# A nanobody against a DUF6922 domain-containing protein

Target sequence: MNIPLSLKIERSLHLDEGLLMTLQVYYDIELEKKKEAQSYHPDLSIYRKILFWDTDFDKLDWNTNKRYIINRIFERGNEKEILETIRFYGRDTILSLLDLNNKYAVNLKSNIQKYLNYANKTQISNSNTITKKGIDTINV

Starting nanobody, numbered sequentially: QVQLVESGGALVQPGGSLRLSCAASGFTDPPDYVRWYRQAPGKEREWVAGMLVENRLKSYEDSVKGRFTISRDDARNTVYLQMNSLKPEDTAVYYCNVESSGDYWGQGTQVTVSS

Modelled complex:
């Protein structure tokens, strides 16, 4: 749709000037978001589709649905699935989205301890810490 | 306190329609995923339908595809299951399930499809 055509239609239908072009812009933005969402995902070959038996795996949006995905994988995923999820989202994002108060979870707490608390200890050990000792170490 | 209350279960003839409702209250976080399960006598509970709330991605068990529709009224915080072309095999107790900052279940509502 172009501006001359949209003005003809708006005038013929007594619509506000610019309405159709504004709708076109919003439509094109949504198409771009969908295209970005289709390319934003981890290595999908690592994940068993049965892990998401109650969802259409091929239609999952790994950005929009990341809270559901993260909690499902940490409750029911295997080691490869959990590690790829940590690589893809990052530790901080996962910790912010995990349902730590889910009283019905069976494996969630142990998987958090095993894969995130170990990573926390490793990251704290390897992280650039600004202390008196850390300052001397960082002079490179 | 979180509560889920199902309603709308009834006795209906084969080929009939029914709409189940699940009223949710007491949630502090928006739901992530809303689901319907069912359990027939002597069988394990089985998943029927689900919807990821943020992008409204709906999914259905193969035997109900095209006959059942899950939906949600955000303003009333109510989940629905529209059931069309009902079969005797659909006879079960239907359970609402909400995944949010926890995993919550209703008490169930009985659906009976019989001539």
């Amino acid at each position: 749709m172009n501006i001359p055509l949209s003005l003809k239609i708006e005038r013929s239908l007594h619509l506000d000037e610019g309405l159709l072009m504004t709708l076109q812009v919003y439509y094109d933005i949504e198409l771009e978001k969908k295209k970005e969402a289709q390319s934003y995902h981890p290595d999908l070959s690592i994940y068993r589709k049965i892990l998401f038996w109650d969802t259409d795996f091929d239609k999952l949006d790994w950005n929009t649905n990341k809270r559901y995905i993260i909690n499902r994988i940490f409750e029911r995923g295997n080691e490869k699935e959990i590690l790829e999820t940590i690589r893809f989202y990052g530790r901080d994002t996962i910790l912010s989205l995990l349902d730590l108060n889910n009283k019905y979870a069976v494996n969630l707490k142990s998987n958090i301890q095993k894969y995130l608390n170990y990573a926390n200890k490793t990251q704290i050990s390897n992280s650039n810490t600004i202390t008196k000792k850390g300052i001397d170490t960082i002079n490179v | 306190q979180v509560q889920l209350v199902e309603s709308g279960g009834a006795l209906v003839q084969p080929g009939g329609s029914l709409r189940l409702s699940c009223a949710a209250s007491g949630f502090t976080d928006p739901p992530d995923y809303v689901r319907w399960y069912r359990q027939a006598p002597g069988k394990e509970r089985e998943w029927v339908a689900g919807m990821l709330v943020e992008n409204r991605l709906k999914s259905y068990e193969d035997s109900v595809k095209g006959r059942f529709t899950i939906s949600r009224d955000d303003a009333r915080n109510t989940v629905y299951l529209q059931m069309n072309s009902l079969k005797p095999e659909d006879t079960a107790v239907y359970y609402c399930n909400v995944e949010s900052s926890g995993d919550y279940w209703g008490q169930g509502t009985q659906v009976t499809v019989s001539s």

All structures and binding outcomes here are predictions, and none comes from an experiment.

## CDR2 and neighboring CDR1

Q: Does the binder mutation L57F sacrifice binding strength?

A: Yes, predicted strength drops sharply. L57, in CDR2, rests against target K59 and L60, but the phenylalanine design cannot be placed reliably. A rigid ring may fit poorly there, so the starting design remains the template.

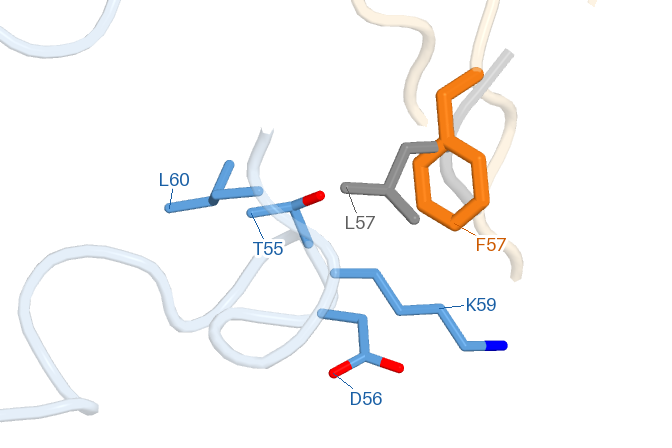
L57F beside target D56, K59 and L60, with the old side chain gray, the new one orange and target residues blue. Here and below, any dashes link polar atoms that lie close in one sampled model; the discussion ignores those that don't recur across predictions.

Q: Is N55L likely to hurt the interaction?

A: Yes, it likely hurts. Binder N55 touches target T64 and hydrogen-bonds to N65. Leucine cannot form that side-chain bond, which may explain why its binding mode is uncertain. N55 stays.

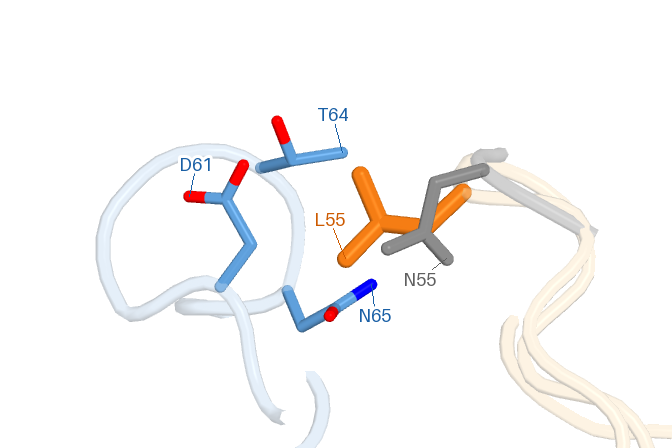
N55L laid onto the earlier pose, near target D61, T64 and N65.

Q: Does S59D weaken or strengthen the grip?

A: It greatly weakens the predicted grip. Binder S59 lies against target T55 and hydrogen-bonds to the D56 backbone. The mutant has no dependable pose, perhaps because target D54 and D56 repel the added negative charge. S59 stays.

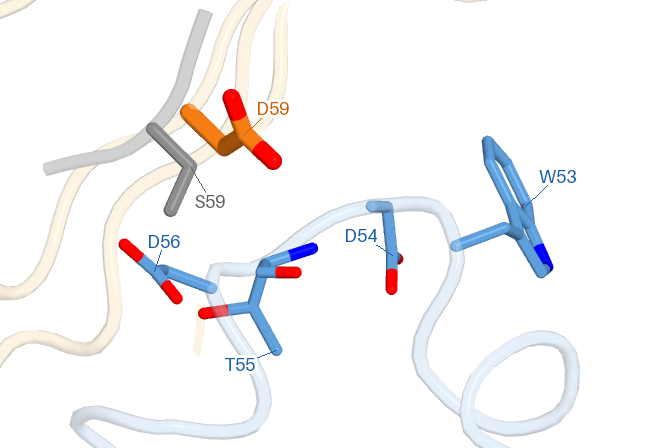
S59D near target D54, T55 and D56.

Q: Does D32S/Y33E/S59N cost binding strength?

A: Yes, the predicted loss is large. In CDR1, it removes D32's salt bridge to target R67 and the Y33 ring that contacts target D54 and Y68. It also alters the binder's contact with target T55. No clear pose emerges, and no single mutation can be blamed. The template is unchanged.

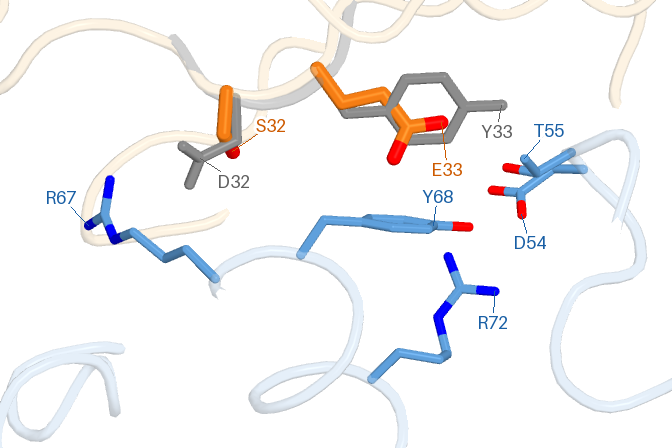
Y33E and D32S laid onto the earlier pose, near target D54, R67 and Y68.

## CDR3

Q: Is S101Y likely to harm the interaction?

A: No, it should help. Binder S101 only grazes target R67 and D99, whereas tyrosine lies against R67 and hydrogen-bonds to it. That fuller contact plausibly explains the gain, and this design becomes the template.

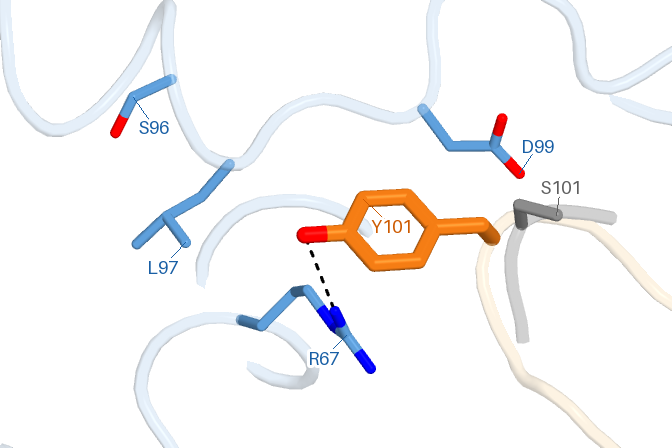
S101Y beside target R67 and D99.

## The contacts with target D54 to L60

Q: Does L57Q loosen or tighten the grip?

A: It is predicted to loosen it. Glutamine still touches target K59 and adds a hydrogen bond to the D56 backbone, but loses leucine's contact with L60. The nonpolar contact seems to be worth more than the new bond, so L57 stays.

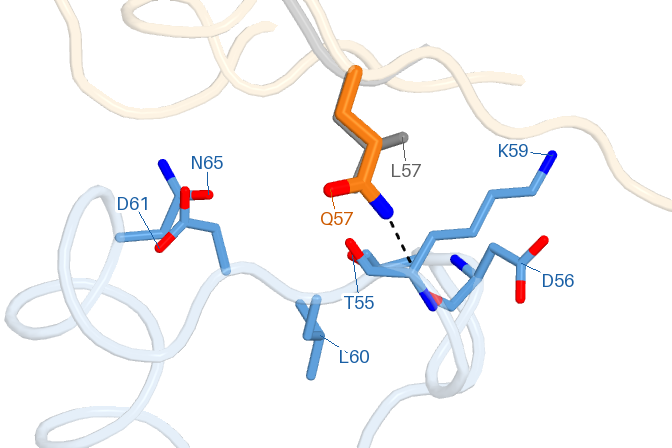
L57Q near target D56, K59 and L60.

Q: Does Y33F sacrifice binding strength?

A: No, predicted strength is about the same. Without its hydroxyl, the binder residue loses a hydrogen bond to the target D54 backbone, but the ring still sits against D54 and Y68. The hydroxyl appears dispensable. With no gain, the template keeps Y33.

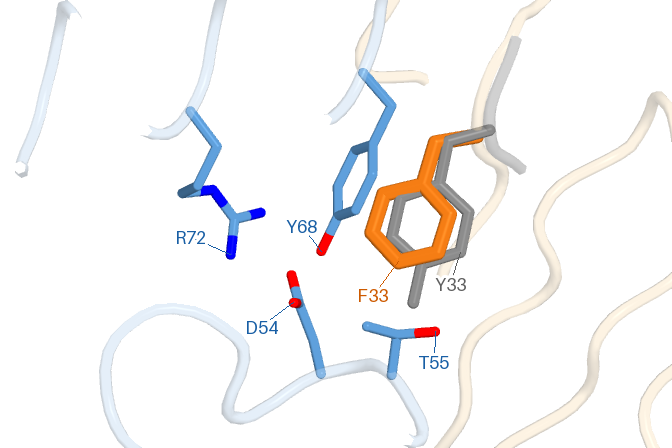
Y33F beside target D54, T55 and Y68.

Q: Is L57D likely to hurt the interaction?

A: Yes, it likely hurts badly, and the pose becomes uncertain. Aspartate offers little nonpolar surface to target K59 and L60 and puts a negative charge near target D56. Together with the phenylalanine and glutamine results, this suggests a site suited to a medium-sized aliphatic side chain. L57 stays.

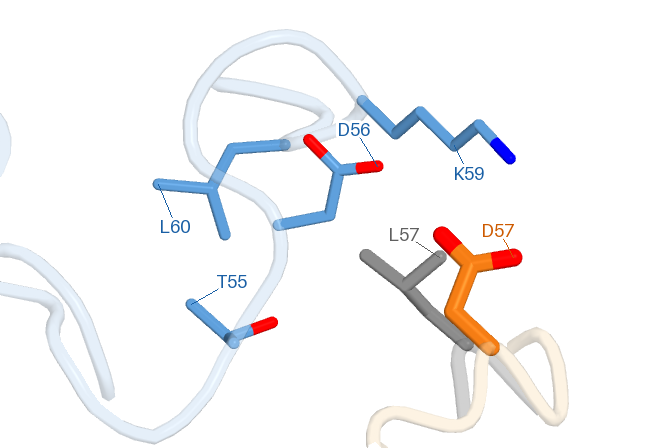
L57D laid onto the earlier pose, near target D56, K59 and L60.

## Around target R67 and Y68

Q: Does D32Y/Y33F/D103Y weaken or strengthen the grip?

A: It strengthens the predicted grip. Binder Y32 trades the salt bridge with target R67 for contact with both R67 and Y68, while F33 stays against target D54 and Y68. Binder D103 only brushed target N102 and Y104, and Y103 finds no consistent partner in this model. This comparison cannot apportion the credit, and all three mutations enter the template.

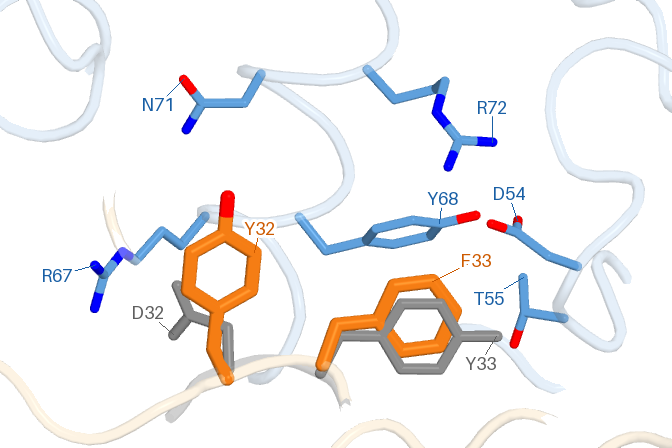
Y33F and D32Y near target D54, R67 and Y68.

Q: Does the reversion Y32D give up binding strength?

A: Yes, predicted strength falls. Aspartate restores the salt bridge with target R67 but loses the contact with Y68. Because only position 32 changes, this shows that Y32 contributes to the template's advantage, perhaps by laying a broad ring against the target helix. Y32 stays.

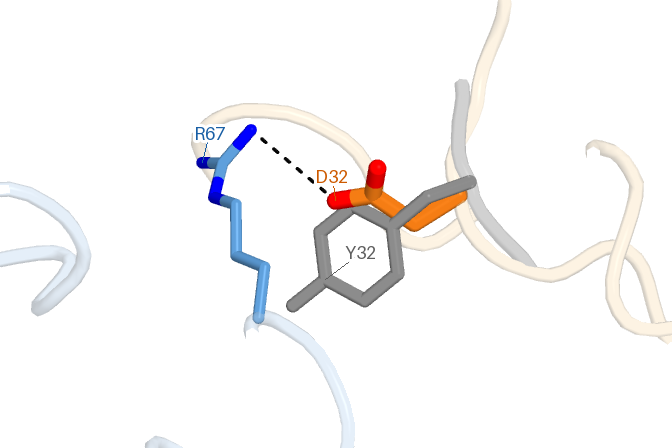
Y32D beside target R67, with the old binder laid onto the new pose.

Q: Is Y32E likely to harm the interaction?

A: Yes, it is expected to do considerable harm. Like tyrosine, glutamate touches target R67 and Y68, and it adds a salt bridge to R67 and a hydrogen bond to the Y68 backbone. These contacts do not explain the loss, although both acidic residues now trail tyrosine. Y32 stays.

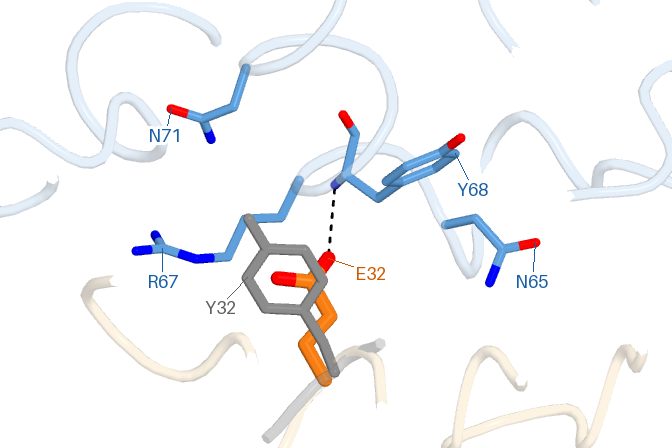
Y32E near target R67, Y68 and N71.

Q: Does Y32F/G50K/Y101I loosen or tighten the grip?

A: The modelled grip is far looser, with no reliable pose. Binder position 32 loses its hydroxyl, and position 101 loses the ring that contacts target R67 and D99. In CDR2, a long lysine replaces a glycine that just reaches target D54, and may crowd the interface. The effects cannot be separated, and none of these mutations is kept.

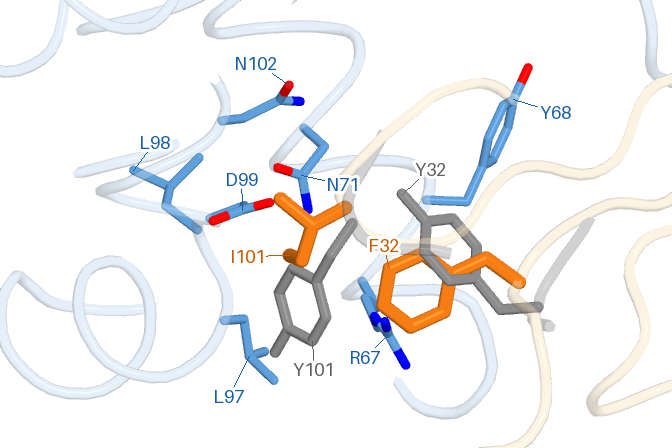
Y101I and Y32F laid onto the earlier pose, near target R67, Y68 and D99.

## The loop at target T64 and N65

Q: Does N55S sacrifice binding strength?

A: Yes, predicted strength declines. Serine keeps the hydrogen bond to target N65 but loses contact with T64, and a new contact between binder L57 and target D56 does not compensate. Since leucine also fares worse, this position seems to need both polarity and reach. N55 stays.

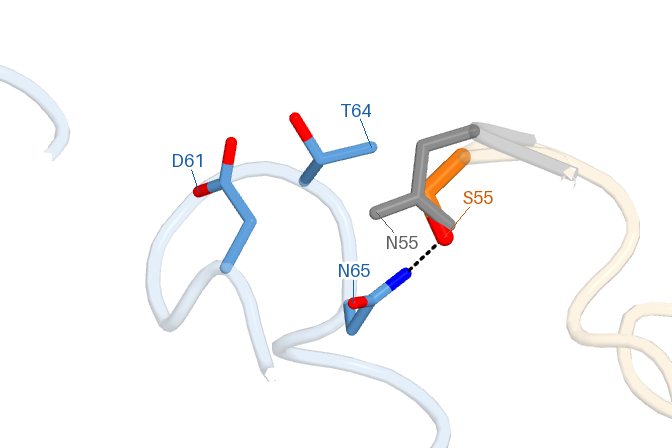
N55S beside target T64 and N65.

## CDR3 and the loop at target D99

Q: Is Y101N likely to hurt the interaction?

A: No, it should actually help. Tyrosine rests on target R67 and D99, while asparagine only skims target R67, D99, L100 and N101. Meanwhile, binder Y32 gains a hydrogen bond to target D99. The smaller residue may make room for that bond, though its own contacts do not explain the gain. This design becomes the template.

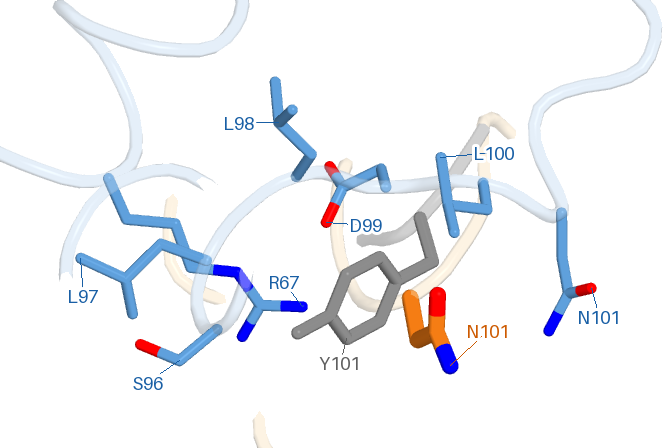
Y101N near target R67, D99, L100 and N101.

## Target Y68 and the surrounding loops

Q: Does P30T/R35Q/L52V weaken or strengthen the grip?

A: It severely weakens the predicted grip, leaving the pose unresolved. Binder P30 hardly meets target R67, but R35 forms a salt bridge with target D54, despite the like charge of nearby target R72. Binder L52 nestles against target N65 and Y68. Losing the salt bridge or shortening the leucine could each matter, but neither is tested alone. The template stands.

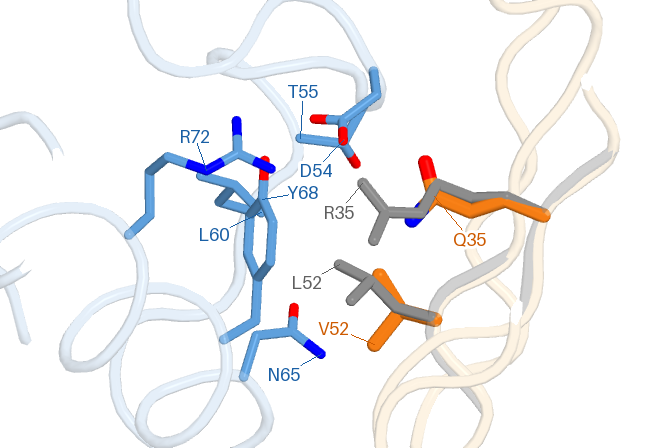
L52V and R35Q laid onto the earlier pose, near target D54, N65, Y68 and R72.

Q: Does L52W/N101S/Y103R cost binding strength?

A: Yes, predicted strength falls steeply, and no convincing pose forms. Tryptophan may be too bulky for L52's place against target N65 and Y68. Serine replaces the lightly engaged binder N101, and arginine replaces Y103, which in the template contacts target N102 and Y104. Any of these could contribute, and the template is retained.

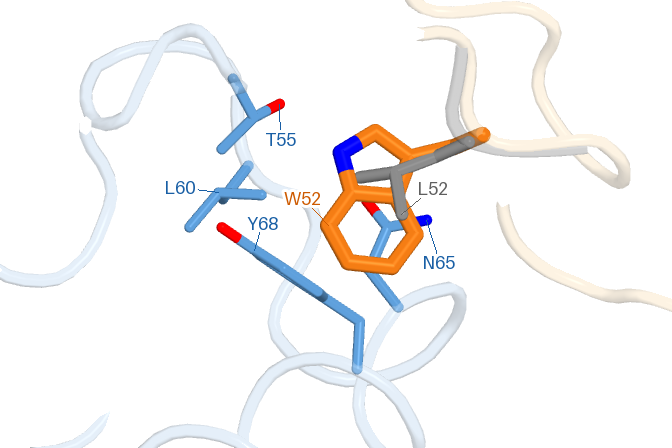
L52W laid onto the earlier pose, near target L60, N65 and Y68.

## What the target wants from a binder

The best design is the template that arose from Y101N. It differs from the start by D32Y/Y33F/S101N/D103Y, has a confidently modelled interface and is predicted to bind far better.

Final sequence: QVQLVESGGALVQPGGSLRLSCAASGFTDPPYFVRWYRQAPGKEREWVAGMLVENRLKSYEDSVKGRFTISRDDARNTVYLQMNSLKPEDTAVYYCNVESNGYYWGQGTQVTVSS

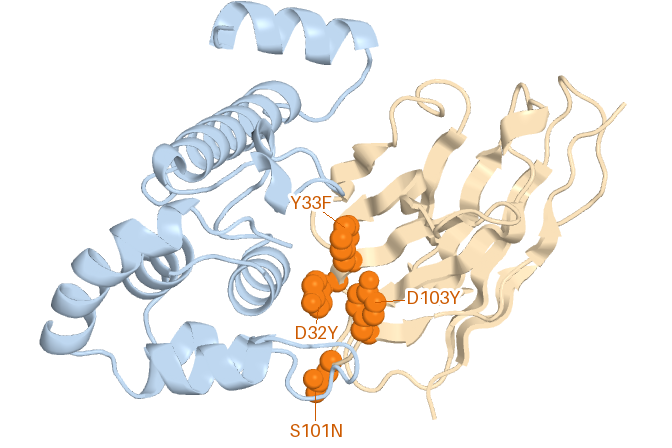
The final complex, with the target pale blue, the binder pale orange and the changed side chains as orange spheres.

In CDR1, the predictions favor rings against the target's R67–Y68 helix. Binder Y32 contacts both residues and hydrogen-bonds to target D99, while either tyrosine or phenylalanine at 33 covers target D54 and Y68.

In CDR2, they favor the original side chains: L57 against target K59 and L60, N55 bridging target T64 and N65, and the small, neutral S59 at target T55. Binder R35's salt bridge to target D54 and L52's contact with target N65 and Y68 also look worth keeping, though both were changed only in combinations. Framework W47 and W105, never varied, rest on target W53 and D54 and on target Y104, respectively.

In CDR3, asparagine is preferred at 101. Y103 contacts target N102 and Y104, but its individual value is untested.

The predictions argue against acidic residues at binder positions 32, 57 and 59, phenylalanine or glutamine at 57, and leucine or serine at 55. On this target, an extra salt bridge or hydrogen bond is no assurance of better predicted binding, especially when it displaces a well-fitting ring or leucine.